Designing a nanobody against a Chlamydiaceae SET domain protein

A loop tryptophan, with its broad aromatic ring, is the most distinctive residue of this site on a SET domain protein from Chlamydiaceae. Everything said here about binding, structures and outcomes alike, is computed rather than measured.

Target sequence: MKVMSSSNETIYVSLSHHWQESCPYTVQRACQLLNFQFLPSLTFKDWQVEERVRKLCRKAQKKHLVSPIAKWLGELHKHDLIMPSMPPVAICWINSYIGYGVFARERIPAWAYIGEYTGIVRYRQAIWLDENDYCFRYPLSSGLWKYFTIDSGYQGNFTRFINHSDKPNVEAIGAFQGGLFHIIIRTIQTIEAGEELCYHYGPLYWKHRKKRSEFVPEEE

Starting nanobody: QVQLQESGGGLVQAGGSLRLSCAASGSDYYIVEMGWYRQAPGKEREFVAGIDGRGRTVYADSVKGRFTISRDNAKNTVYLQMNSLKPEDTAVYYCAVYARDKNSRYSYIFGPDLYWGQGTQVTVSS

A model of the two together, with the target as the first chain:
């Protein structure tokens, strides 16, 4: 059973780098402003992908390849995954090199749930390791993870705007719930109002890309 | 490098109570999730209860209402209060901890596995 977020949920957005100028928008309006389509949960490219992924997940459970921490986090965050809500954050413009980022609107304690990285689950194209900037490997156990990706290039949620840092204050961690692996984002330290949420994307993501620290600053 | 020290097991009659303790230490680690698993002879290790760094709890259906998990963050110690014990609760109980390296910058999508205690025997006689 799919659970859809209410159209009454709001997303705070600032078209400038000043997070305090952020305004609440409906999900539909925020999507228009930010040019993306909202997905409250994982969606599959087609029925063949869904069938294959669910079969592999069932196999992983039967072979005891689902880690105890993933099962634990799936149970702990079951409600958050089924009934997602917005944390106290805003999506704010940073600059032309980076685009948007996610900023805390109020103090967020350590180990707090932020959200699930949603998108379209599909096969990876073998010749394009970095198919777009918004792909996250689907966290199947063992070597099978290399076949699937969560593509948030156009369809996803606010977590697609969370940037990388070599000094992260959030983490992406696997959770198993409802027969599927999920990627959840949670804080790893207290985040003060106005701080940007960032996690480490991993070394494979940066192999052919330029990090934020390697850019020449624009105007700031 | 994470060390776990368990205590509190033993023999008890059905209907009785026991309190398990597990102290976690590791100077370079945040001790985040703490919990308990159990394993009866000839059976697979099963989840009993867990508590996260913010105090939220999860229980297996078989122990809800009878067991209470709690933690003391200052001591990095998790407790399992086991009331109304039944013979089917007889098992070796293992402390389990997720610990994050304070200096790690990486996300743990496939994450390191849990750290495990040595186990403590709980026997419930009828």
């Amino acid at each position: 059973m799919k659970v859809m977020s209410s159209s009454n949920e709001t997303i705070y957005v600032s078209l400038s780098h000043h997070w305090q100028e952020s305004c609440p928008y409906t999900v539909q309006r925020a999507c228009q402003l930010l040019n993306f389509q909202f997905l409250p949960s994982l969606t599959f490219k087609d029925w063949q992908v869904e069938e294959r992924v669910r079969k592999l997940c069932r196999k992983a459970q039967k072979k005891h390849l689902v880690s105890p921490i993933a099962k634990w986090l799936g149970e702990l965050h079951k409600h958050d995954l089924i009934m997602p809500s917005m944390p106290p954050v805003a999506i704010c413009w940073i600059n032309s090199y980076i685009g948007y980022g996610v900023f805390a609107r109020e103090r967020i304690p350590a180990w707090a749930y932020i959200g699930e990285y949603t998108g379209i689950v599909r096969y990876r194209q073998a010749i394009w390791l970095d198919e777009n900037d918004y792909c996250f490997r689907y966290p199947l156990s063992s070597g099978l993870w290399k076949y699937f990706t969560i593509d948030s290039g156009y369809q996803g949620n606010f977590t697609r705007f969370i940037n990388h840092s070599d000094k992260p204050n959030v983490e992406a961690i696997g959770a198993f719930q409802g027969g599927l692996f999920h990627i959840i984002i949670r804080t790893i330290q207290t985040i003060e109002a106005g701080e940007e949420l960032c996690y480490h994307y991993g070394p494979l993501y940066w192999k052919h890309r330029k990090k934020r620290s390697e850019f020449v600053p624009e105007e700031e | 490098q994470v060390q776990l020290q368990e205590s509190g097991g033993g023999l008890v009659q059905a209907g009785g109570s026991l309190r398990l303790s597990c102290a976690a230490s590791g100077s370079d680690y945040y001790i985040v999730e703490m919990g308990w698993y159990r394993q009866a002879p000839g059976k697979e290790r099963e989840f009993v209860a867990g508590i996260d760094g913010r105090g939220r709890t999860v229980y297996a259906d078989s122990v809800k209402g009878r067991f209470t998990i709690s933690r003391d963050n200052a001591k990095n110690t998790v407790y399992l209060q086991m009331n109304s014990l039944k013979p089917e609760d007889t098992a070796v109980y293992y402390c389990a901890v997720y610990a994050r390296d304070k200096n790690s910058r990486y996300s743990y999508i496939f994450g390191p596995d849990l750290y495990w205690g040595q186990g403590t025997q709980v026997t419930v006689s009828s």

Residues are numbered sequentially along each chain, not by an antibody scheme. The tryptophan is target W111, and at the start all three binding loops of the nanobody reach it: CDR1 through Y30 and V32, CDR2 through R54, and CDR3 through R100. The binder also covers a helical patch that includes target I69, W72 and L76, while CDR3 lies along the target strand from E171 to G174. Each variant is made from the best design so far and compared with it.

1. Binder R56 in CDR2 forms a salt bridge with target D80. What does R56→K do? Result: Predicted affinity is about the same, and the starting design stays. The lysine keeps the salt bridge and adds a hydrogen bond to the backbone of target L76. In this setting, either positive side chain seems to serve.

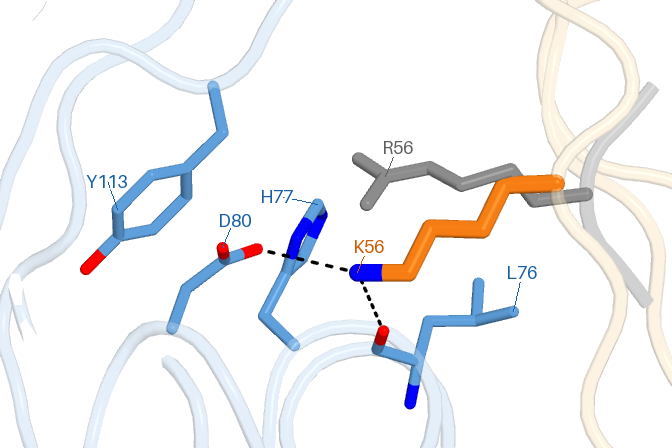
Binder R56→K near target L76, H77 and D80, with the old side chain in gray, the new one in orange and target residues in blue. Throughout, dashed lines are the polar contacts of just the one model drawn; the text follows the consensus of the predictions, so the two can differ.

2. Binder R54, also in CDR2, lies against target P109, W111 and A112. How does the charge reversal R54→E fare? Result: The variant scores below the starting design and is dropped. It cannot be placed reliably on the target, so its contacts are unknown. The shorter, negative glutamate may be a poor substitute for an arginine that can spread across this loop and its aromatic ring.

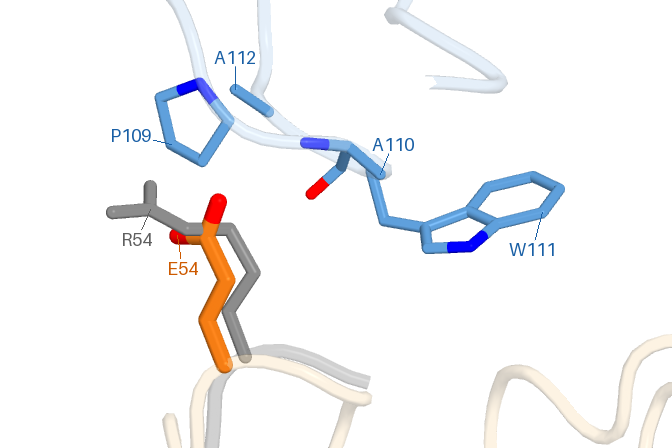
Binder R54→E beside target P109, A110, W111 and A112.

3. Binder D52 in CDR2 touches target L76. What follows from D52→N, which keeps the shape and removes the charge? Result: Predicted affinity is higher, and this becomes the best design so far. N52 still touches L76. Elsewhere, binder framework residue E44 settles against target H64, while binder R54 loses contact with target W111 and A112. These shifts do not clearly explain the gain, but a neutral amide is probably easier than a carboxylate to shield from water beside a leucine.

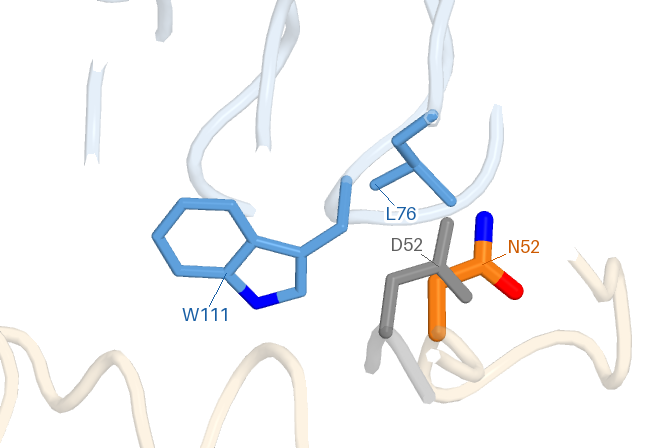
Binder D52→N with target L76 and W111.

4. Binder V58 in CDR2 rests on the helical target residues E75 and L76. What happens with V58→H? Result: The calculation strongly disfavors it, and valine stays. The histidine touches E75 but no longer L76, the binder shifts on the target, and binder I109 in CDR3 loses contact with target P139. A larger, more polar ring apparently fits here only by moving the rest of the interface.

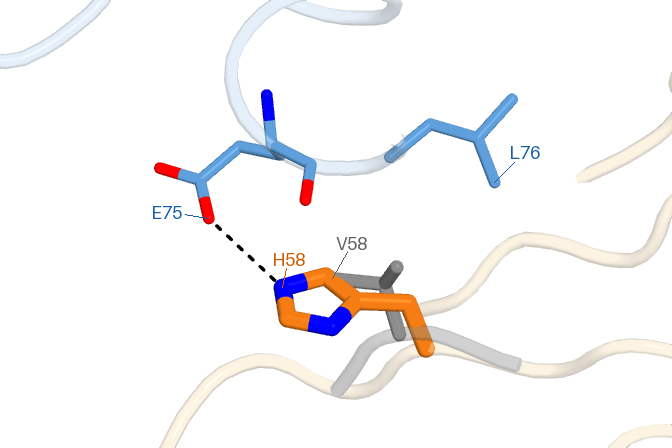
Binder V58→H beside target E75 and L76.

5. Binder I109 in CDR3 contacts target F136 and P139, and its backbone hydrogen-bonds to the backbone of target G174. Does the swap between isomers, I109→L, matter? Result: Predicted affinity is far lower, so isoleucine is retained. No dependable model of the complex emerges. Leucine branches one carbon farther from the backbone, which may spoil the side chain's fit and weaken the preference for an extended backbone that suits pairing with a strand.

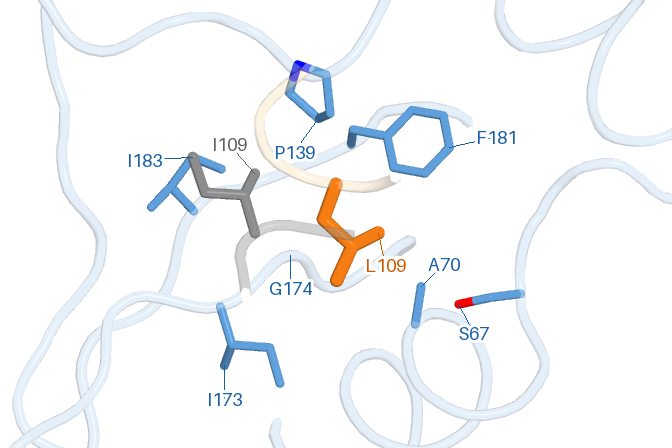
Binder I109→L among target P139, I173, G174, F181 and I183.

6. Binder V32 in CDR1 sits against target W111. What is the effect of one more carbon, in V32→I? Result: The variant scores far below the best design so far and is set aside. Its position on the target is uncertain. One possibility is that the space beside the tryptophan has no room for a longer branch.

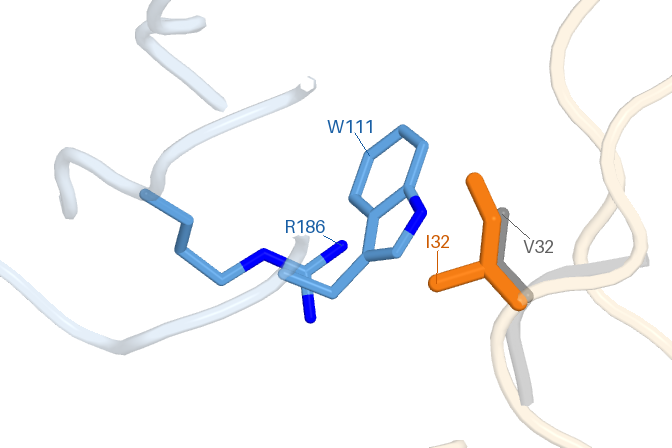
Binder V32→I with target W111 and R186.

7. Binder Y106 in CDR3 leans on target H200 and P203. How does the design respond when Y106→G removes the side chain? Result: The substitution is predicted to be harmful and is not kept. The glycine makes no consistent contact with the target. Binder N52 also leaves target L76, and binder S107 loses its hydrogen bond to the backbone of target A172. The ring likely provides useful contact surface, and glycine may also loosen the loop.

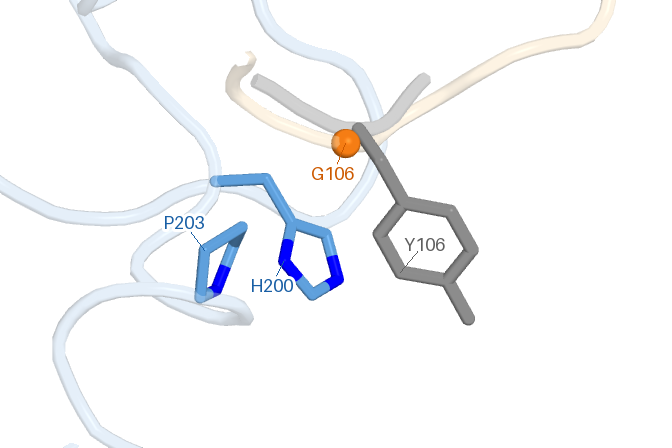
Binder Y106→G beside target H200 and P203.

8. Binder P112 in CDR3 only grazes target I69. What comes of a much larger side chain, P112→W? Result: This is heavily disfavored by the calculation, and proline remains. The prediction gives no trustworthy arrangement of the two proteins. Proline may be holding the loop in shape, or tryptophan may be too bulky; this variant cannot separate the two.

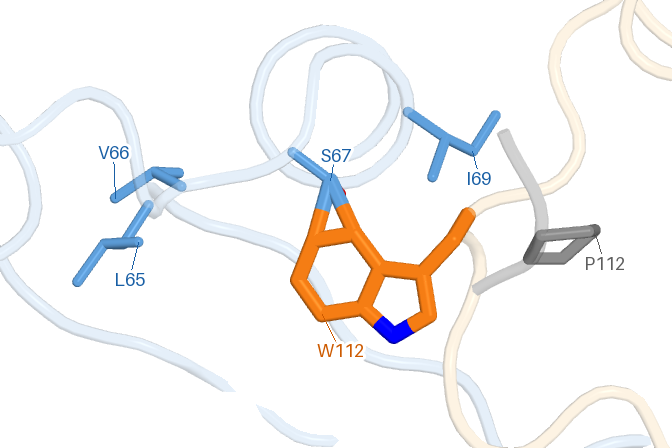
Binder P112→W near target L65, V66, S67 and I69.

9. Binder V58 still meets target E75 and L76. How does a nonpolar ring do there, with V58→F? Result: Predicted affinity is much lower, and the variant is discarded. Its contacts cannot be read with confidence. Since histidine and phenylalanine both fare badly, size or shape is a likelier cause than polarity.

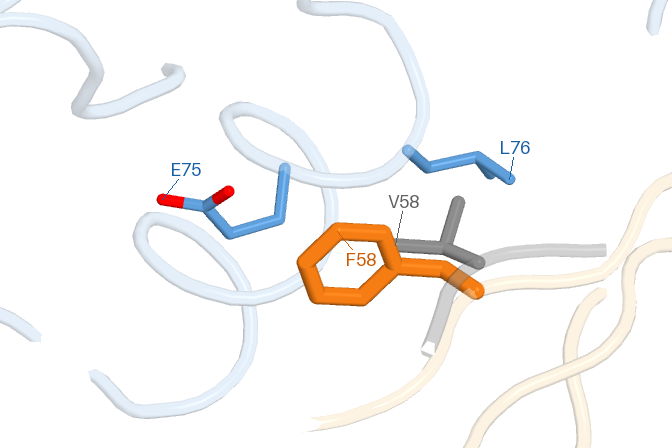
Binder V58→F beside target E75 and L76.

10. Binder V32, against target W111, has nearly the same shape as threonine. What does trading a methyl for a hydroxyl, V32→T, bring? Result: It is predicted to be very harmful, so valine stays. The binder has no well-defined placement. Taken with the isoleucine variant, this suggests that the position needs both the small size and the nonpolar surface of valine.

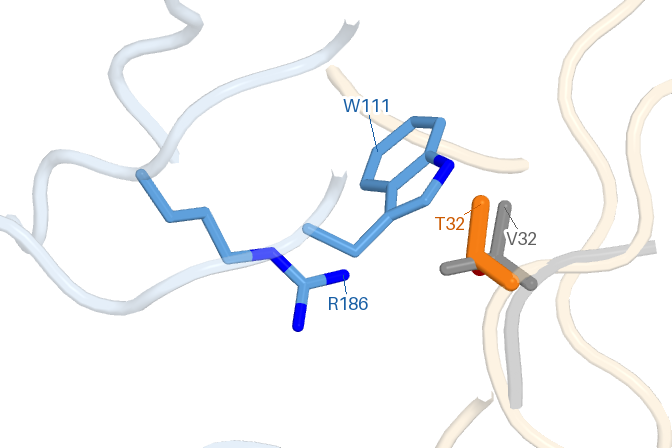
Binder V32→T, laid onto the earlier design's pose, with target W111 and R186.

11. Binder G53 in CDR2 has no lasting contact with the target. What happens when G53→L gives it a side chain? Result: The calculation favors it, and the design carrying N52 and L53 becomes the best so far. The leucine reaches target W111, and binder R54 regains its contact with that ring. Binder E33 in CDR1 now touches target I69 and hydrogen-bonds to target W72. Covering more of the tryptophan with a nonpolar group plausibly accounts for the gain and may help seat the neighboring loop.

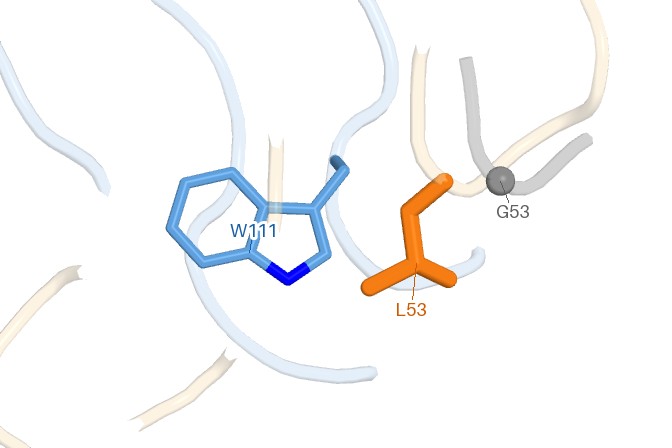
Binder G53→L beside target W111.

12. In this new design, binder R56 lies against target L76. What does R56→K do now? Result: The variant scores below the best design so far, and arginine is kept. The lysine touches L76, hydrogen-bonds to its backbone and forms a salt bridge with target D80. However, target W72 loses its hydrogen bond with binder E33 and its contact with binder V58, and binder P112 parts from target I69. These losses may outweigh the local gains, which would explain why a substitution that looks harmless in the starting design has a cost here.

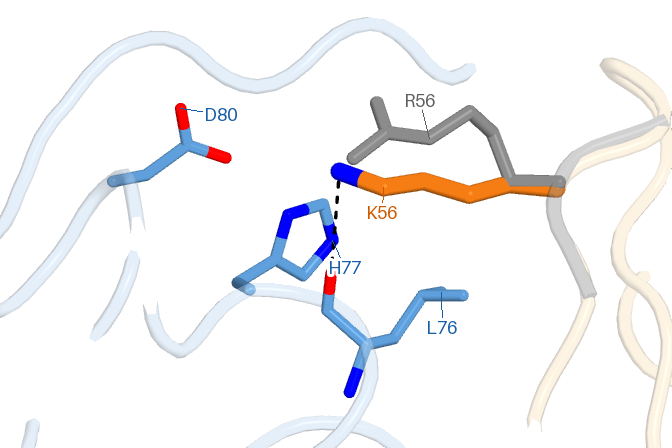
Binder R56→K with target L76, H77 and D80.

13. Binder R105 in CDR3 stretches over target D166, P168 and H200. How does R105→Y compare? Result: Predicted affinity is lower, and the substitution is not carried forward. The tyrosine keeps P168 and H200 but not D166. Binder L114 gains contact with target W72, and binder W116 with target P68. Meanwhile, binder E33 loses its contact with target I69 and its hydrogen bond to W72, and binder V58 also leaves W72. Arginine's reach and positive charge probably suit the acidic D166 better, though the distant changes may contribute.

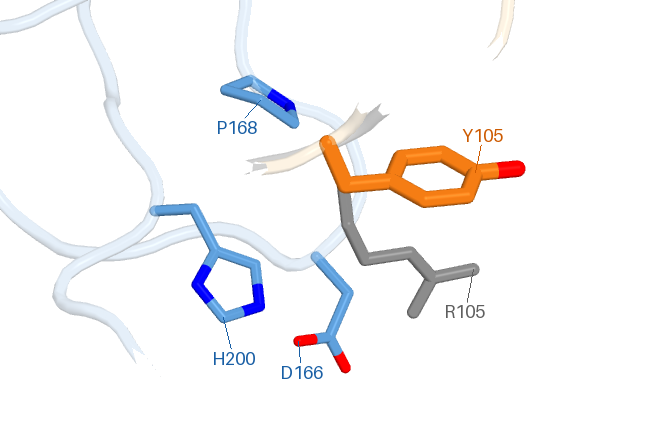
Binder R105→Y near target D166, P168 and H200.

14. Binder Y106 still rests on target H200 and P203. With binder L53 in place, what is the effect of Y106→G? Result: It is again disfavored by the calculation, and tyrosine stays. The glycine only brushes H200. Binder W116 gains contact with target P68, but binder E33 separates from target I69 and binder R54 from target W111. The distant changes differ between the two glycine variants, so the missing ring or a looser loop is the likelier shared cause.

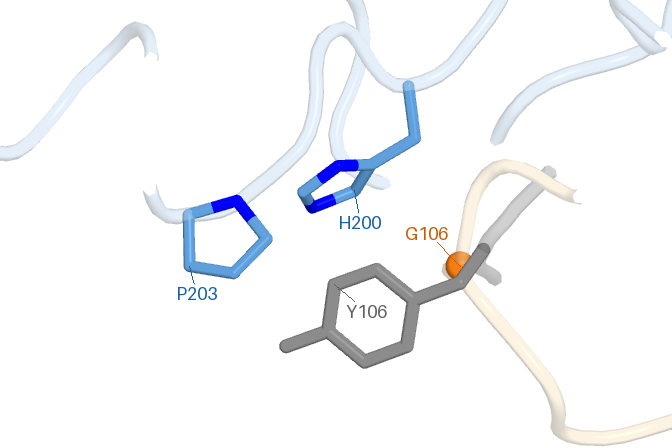
Binder Y106→G with target H200 and P203.

The best design overall is variant 11, which carries D52→N + G53→L. It scores far above the starting nanobody, although its modelled interface is only moderately confident.

Final nanobody: QVQLQESGGGLVQAGGSLRLSCAASGSDYYIVEMGWYRQAPGKEREFVAGINLRGRTVYADSVKGRFTISRDNAKNTVYLQMNSLKPEDTAVYYCAVYARDKNSRYSYIFGPDLYWGQGTQVTVSS

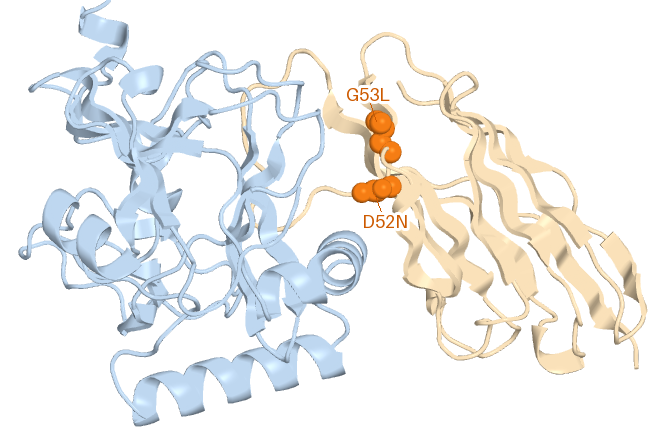
The whole final complex, with the target in pale blue, the binder in pale orange and the side chains from D52→N + G53→L as orange spheres.

Around target W111, the predictions favor close nonpolar cover: valine at binder position 32 and leucine at 53, with arginine rather than glutamate at 54. Along the target helix bearing W72 and L76, they favor neutral asparagine at binder position 52, compact valine at 58 and, once N52 and L53 are present, arginine at 56. In CDR3 they favor isoleucine at 109 against the target strand, proline at 112, and arginine and tyrosine at 105 and 106 near target H200. The modelled salt bridges from binder E33 to target R186 and from binder R100 to target E171 also belong to the interface, though no variant tests them.

The calculations weigh most heavily against rings at binder position 58, tryptophan at 112, and even the conservative substitutions tried at 32 and 109. They also discourage negative charge at 52 or 54, tyrosine at 105 and glycine at 106. What they favor is keeping the closely fitted residues while making CDR2 less charged and more hydrophobic where it faces the target's leucine and loop tryptophan.